Q: What holds the starting design on its target? It is an antibody Fv against a Mu-like prophage FluMu N-terminal domain-containing protein from Acetobacteraceae.

Target, possibly a single domain: MDTPEGKENMENGKPDDAKTGTPPKPKPAAKVLGHVLTKGHSIKLHEGDTVITCAEPGFMRAGMKHPHMKVHPKGSLTEEQLKMLRAEPKISVIEIGG

Starting design: VH: QVQLQESGPGLVKPSETLSLTCTVSGFSVSTSANHWVRQAPGKGLEWLGVIYLGQILAYNTPFTSRLTISVDTSKNQFSLKLSSVTAADTAVYYCARSDRGAFDHWGQGTLVTVSS VL: EIVLTQSPDFQSVTPKEKVTITCRASQSVGDYLHWYQQKPDQSPKLLIKHATTLVSGIPSRFSGSGSGTDFTLTINSLEAEDAATYYCQQGRIIPYTFGQGTKLEIK

Folding the sequences together gives this model.
């Protein structure tokens, strides 16, 4: 079971993982494959996340306006949107897999 | 002229930290996607990780606990630290730039030997 | 993780013959499949990007085809300088991965 302690969404009140060390071995949280550095902290990147970057902030594509960088959670982009974004030279699509 | 060049010690003792720096020119580390790739002697290519735009970091799964990639924008450099090395980490280490997932520019590579 | 399987692992080829190397992905990579040539003691060199696009400066005897999961690199009329190891690489989904390589030798 991938029970992320879903506290990613609580960067302002960073999750405490003081529950470590409980035997028997706990099921691992979703593997963190990377992170985005922001002022004062970092945002974890998990399987299924997509990072979209845009060379020209404000550029419209796939029905949305793109900032310089945005993390899109798993399931928040449709396959049609991803297809359009992958084809666009001004857009970089960084898909986090597992 | 886009160039990348690796630098750092060629010999590292087991259990210590392997540290390499890539100096780039002709583009900025803060506006590009920059990667580390290695190749053990006689073996294939292994992607280690990336720093996109100087702020988005991702690592290959086996390395998430001991690999750190960082950037120094003032020197136009990005770096690799790999902790707790063993003989299995002996390889030629390349830095590379990507464009939409293709590695279009590579450094010349530097051999790092892990040996007592 | 997307596994890329190349075929063959090794091929010994007479000059001027056509060479075909295949790469199969364990799941779709769209057209985010790229081909590299590596000669001994050299860095990899990008030949084909996005499955079919020949990189500027690469001889036209190299071509790529395929999409999704099945891809082919073709060297039409092999030259002696083409003796090298060839790799496919997917750049769609992190972690990025390489095929195991195909070594070409000249008879």

A: Numbering each chain sequentially, VH Q55, L57 and Y59 in CDR-H2 form backbone hydrogen bonds with target strand residues L37, H35 and L33, while VH I56 rests against target V36, V51 and M69. In CDR-L3, the backbone of VL I94 pairs with target E95 and G97. All structures and outcomes here are computed predictions, untested by experiment.

Q: What does VH A58H in CDR-H2 do?

A: Predicted binding is far weaker, so the parent sequence, meaning the best design so far, stays. Alanine only grazes target L33 and G34. Histidine may be too large beside that strand, but the variant has no reliable pose to show why it suffers.

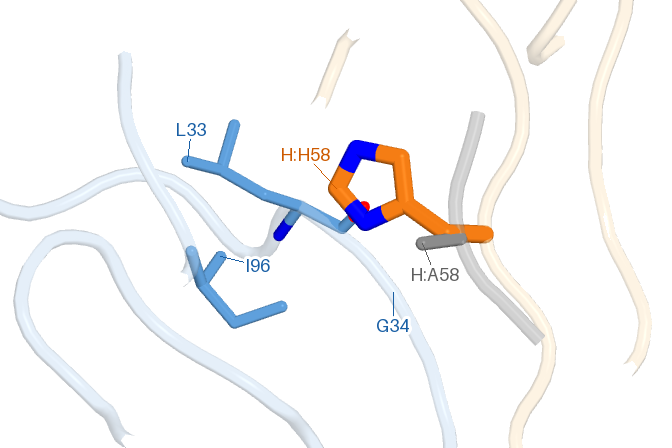
VH A58H near target L33, G34 and I96, with the old side chain gray, the new one orange and target residues blue. The close-ups each come from a single predicted structure, whose polar contacts are dashed; the text counts only contacts that most of the models share.

Q: And VH Q55R, in the same loop?

A: It is predicted to bind about as well, and glutamine stays. Arginine keeps the backbone pairing with target L37 but trades glutamine's additional hydrogen bond there for one to target H68. VH Y52 also gains packing and a hydrogen bond with target S92, without a net benefit.

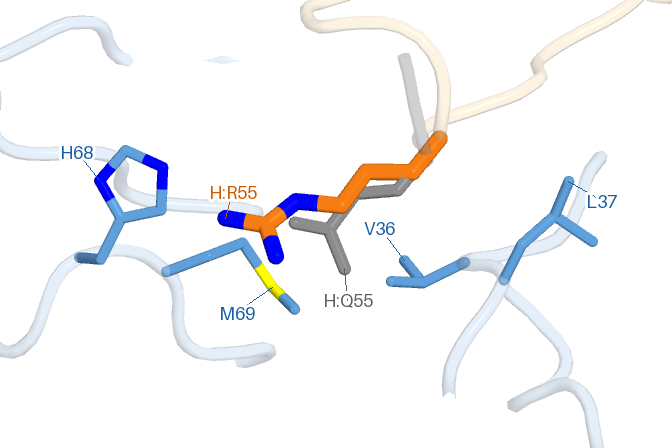
VH Q55R with target V36, L37, H68 and M69.

Q: What happens with VH Y52G, also in CDR-H2?

A: This variant is less likely to bind, by the model, and is dropped. Tyrosine lies against target I94, whereas glycine makes no lasting contact. The pose shifts, VH I56 leaves target V36 and M69, and VH R100 loses its hydrogen bond to the backbone of target R86. The ring probably helps seat the whole loop.

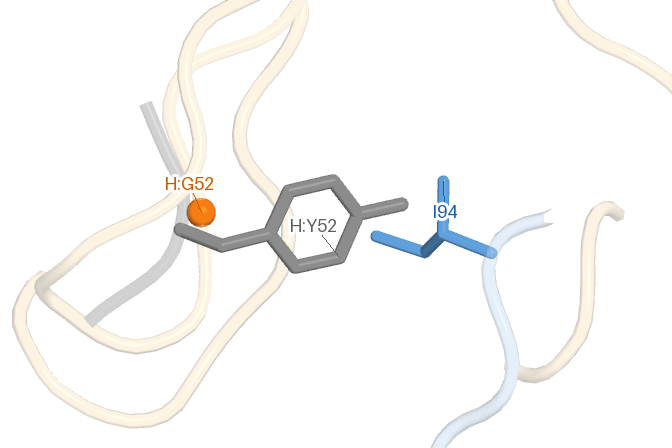
VH Y52G beside target I94.

Q: How does VH L57I, further along that loop, fare?

A: It is predicted to bind better and becomes the parent sequence. Isoleucine keeps the backbone bond to target H35 and the packing against target L37, and now packs against H35 too. Its beta-branched shape favors extended backbones, which may suit this strand pairing. Elsewhere, VH T61 gains contact with target L33, while VL Y32 loses its hydrogen bond and packing with target R86.

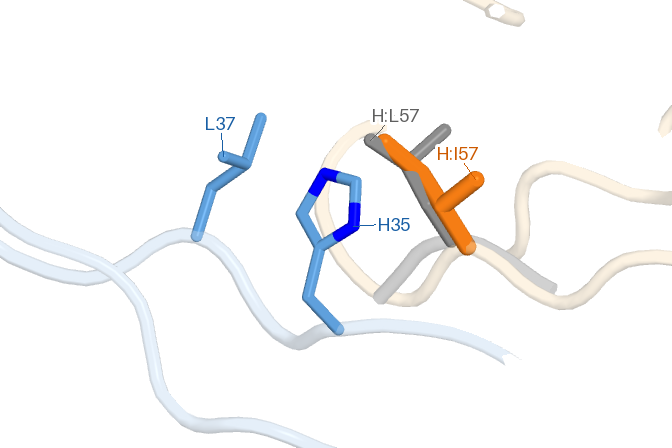
VH L57I with target H35 and L37.

Q: What about VL Y32L in CDR-L1?

A: Predicted binding is essentially unchanged, so tyrosine remains. In this parent sequence it only brushes R86, on a target helix. Leucine packs against that arginine, but the closer contact brings no evident advantage.

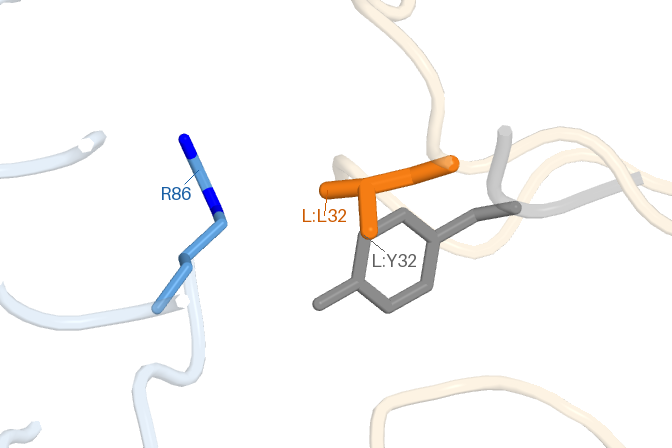
VL Y32L beside target R86.

Q: What comes of VH R100G in CDR-H3?

A: By the model, the variant is about as likely to bind, and it is not adopted. Arginine donates a hydrogen bond to the backbone of target P89, and glycine has no steady partner. That bond may be worth little because water can replace it.

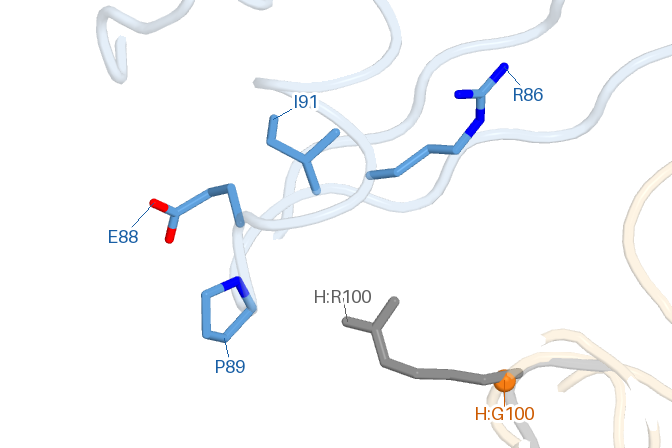
VH R100G with target R86, E88, P89 and I91.

Q: And VL P95Q in CDR-L3?

A: Predicted binding holds level, and proline stays. It sits against G98, the target's last residue, while glutamine only skims target G97. Packing on this probably flexible tail seems to contribute little.

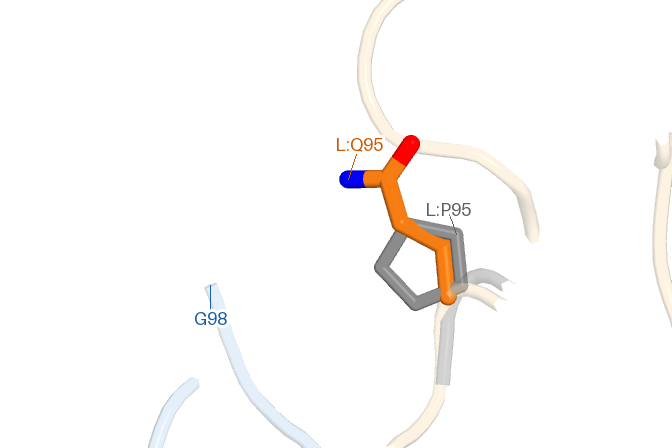
VL P95Q beside target G98.

Q: Back in CDR-H3, what does VH R100K do?

A: It is predicted to bind much like the parent sequence, which is retained. Lysine keeps the positive charge and bonds to the target backbone at E88 and I91 instead of P89. Since glycine does equally well, neither arrangement appears essential.

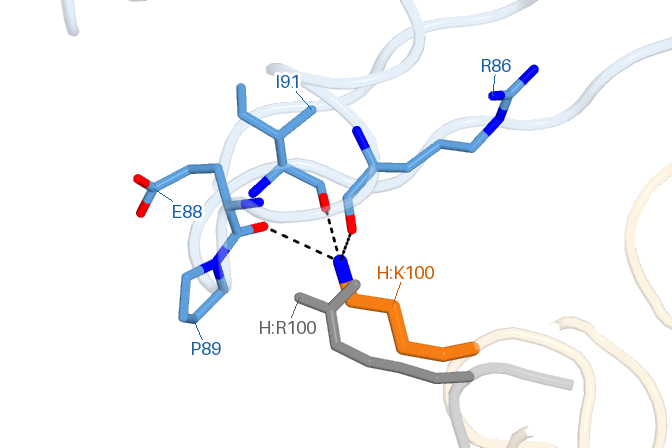
VH R100K with target R86, E88, P89 and I91.

Q: How about VH Q55I?

A: There is no real change in predicted binding, so the edit is set aside. Isoleucine preserves the backbone pairing with target L37 but cannot make glutamine's side-chain hydrogen bond. VH Y52 picks up packing against target S92. The lost bond seems minor or easily offset.

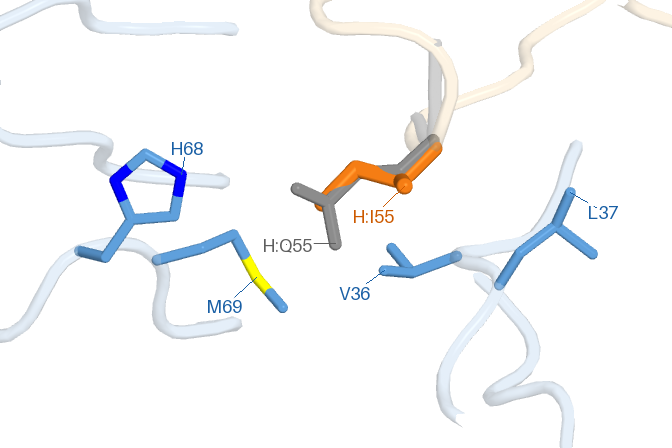
VH Q55I with target V36, L37, H68 and M69.

Q: What is the effect of VL G30L in CDR-L1?

A: Predicted binding is stronger, and the edit joins VH L57I in the parent sequence. Glycine has no stable contact, whereas leucine reaches target R86, plausibly covering the nonpolar stretch of its side chain. VH R100 also gains a hydrogen bond to the backbone of target E88, while VL R92 loses a salt bridge with target E79. The added packing may explain the gain.

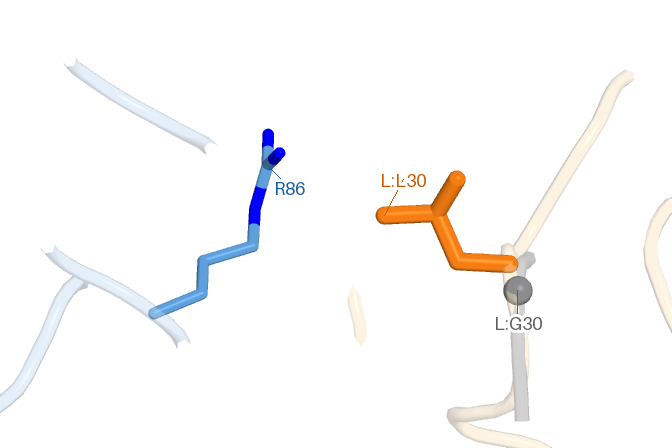
VL G30L beside target R86.

Q: What does VH A58W do in CDR-H2?

A: The variant is far less likely to bind, by the model, and alanine stays. Where alanine hardly meets target L33 and G34, tryptophan presses on both and on target L45 and I96. However, VH Q55 loses its side-chain bond to target L37, and VH I56 comes off target V51. VH R100 also switches its bond from the backbone of target P89 to that of R86. The bulky ring probably wedges CDR-H2 out of its best fit.

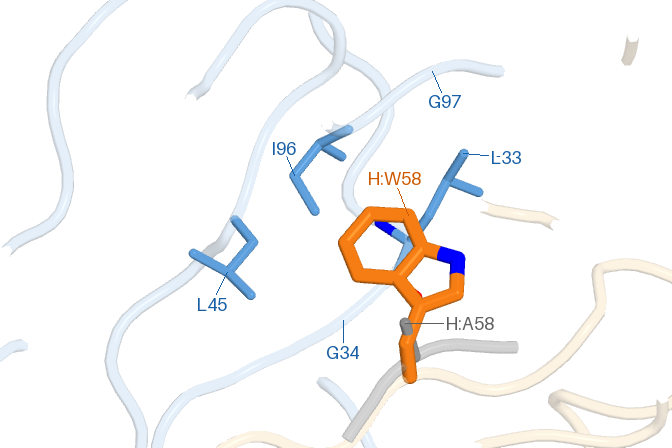
VH A58W with target L33, G34, L45, I96 and G97.

Q: And VH A58F?

A: It is predicted to bind far worse and is discarded. Phenylalanine goes beyond alanine's light touch to contact target G34, L45, I94 and I96, and VH Y59 gains packing against target H35. Yet VH I56 again loses target V51. Histidine, tryptophan and phenylalanine together suggest that there is too little room for a ring, whatever contacts it adds.

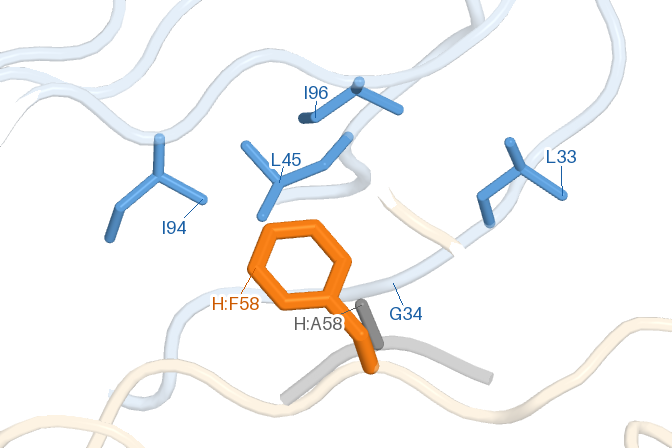
VH A58F with target L33, G34, L45, I94 and I96.

Q: What about VH L53N, earlier in that loop?

A: Predicted binding is about the same, so leucine is kept. It rests on target T53, which asparagine scarcely reaches. VH Q55 gains packing against target V36 and L37, perhaps making up the difference.

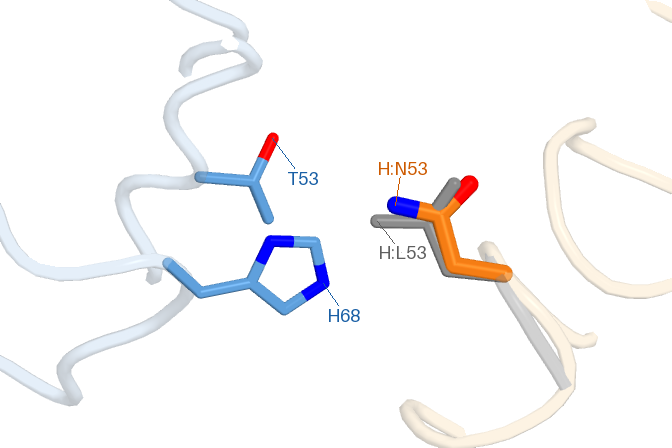
VH L53N with target T53 and H68.

Q: How does VL Y32K fare?

A: The model finds it about equally likely to bind, and the parent sequence stands. Tyrosine now packs against target R86, while lysine makes no persistent contact, possibly because the like charges keep apart. As with leucine, changing this contact seems to matter little.

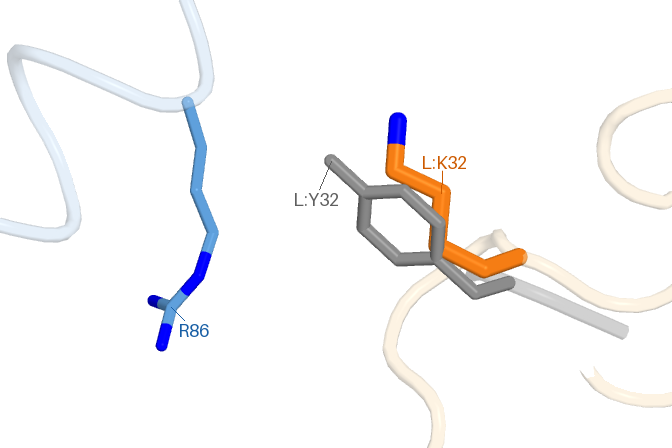
VL Y32K beside target R86.

Q: What happens with VH Q55M?

A: It is predicted to bind about as well, and glutamine remains. Methionine keeps the backbone pairing with target L37 and exchanges the side-chain hydrogen bond for nonpolar contact with target M69. VH R100 moves its bond from the backbone of target P89 to that of R86. Every residue tried at VH 55 keeps the backbone pairing, which may explain the tolerance.

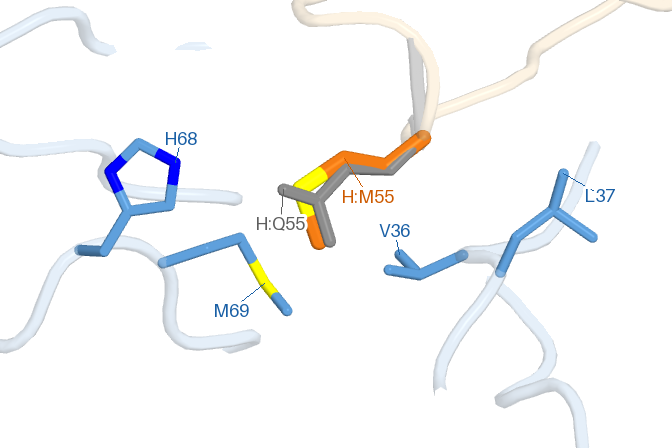
VH Q55M with target V36, L37, H68 and M69.

Q: Which design comes out best overall?

A: The one carrying VH L57I and VL G30L. Its predicted binding is far stronger than that of the start, and its interface is modelled with confidence.

Final design: VH: QVQLQESGPGLVKPSETLSLTCTVSGFSVSTSANHWVRQAPGKGLEWLGVIYLGQIIAYNTPFTSRLTISVDTSKNQFSLKLSSVTAADTAVYYCARSDRGAFDHWGQGTLVTVSS VL: EIVLTQSPDFQSVTPKEKVTITCRASQSVLDYLHWYQQKPDQSPKLLIKHATTLVSGIPSRFSGSGSGTDFTLTINSLEAEDAATYYCQQGRIIPYTFGQGTKLEIK

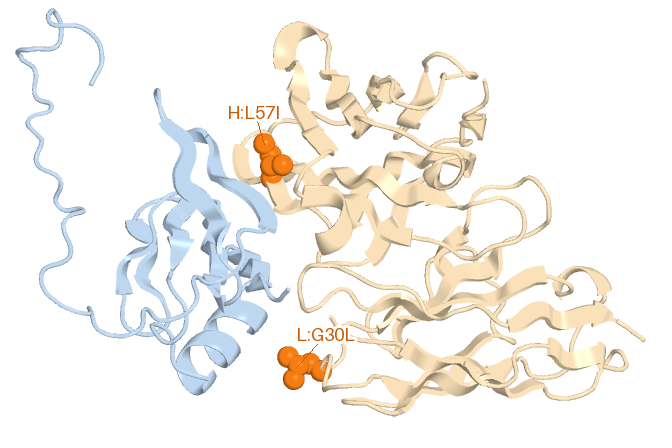
The final complex, with the target pale blue, the binder pale orange and the side chains from VH L57I and VL G30L as orange spheres.

Q: What does this target want from a binder?

A: The predictions favor backbone pairing on two fronts: VH 55, 57 and 59 along target L33 to L37, and VL I94 along target E95 to G97. Around that frame they favor isoleucine over leucine at VH 57, tyrosine over glycine at VH 52 against target I94, and leucine at VL 30 against target R86. Hydrophobic packing by VH I56 also looks important, since it erodes in several variants with weaker predicted binding, though no edit tests it directly.

VH 53, 55 and 100 and VL 32 and 95 accept the substitutions tried without benefit. The changes to avoid, by the model, are stripping the side chain from VH 52 and, above all, putting a bulky ring at VH 58, where small alanine suits the space beside target G34.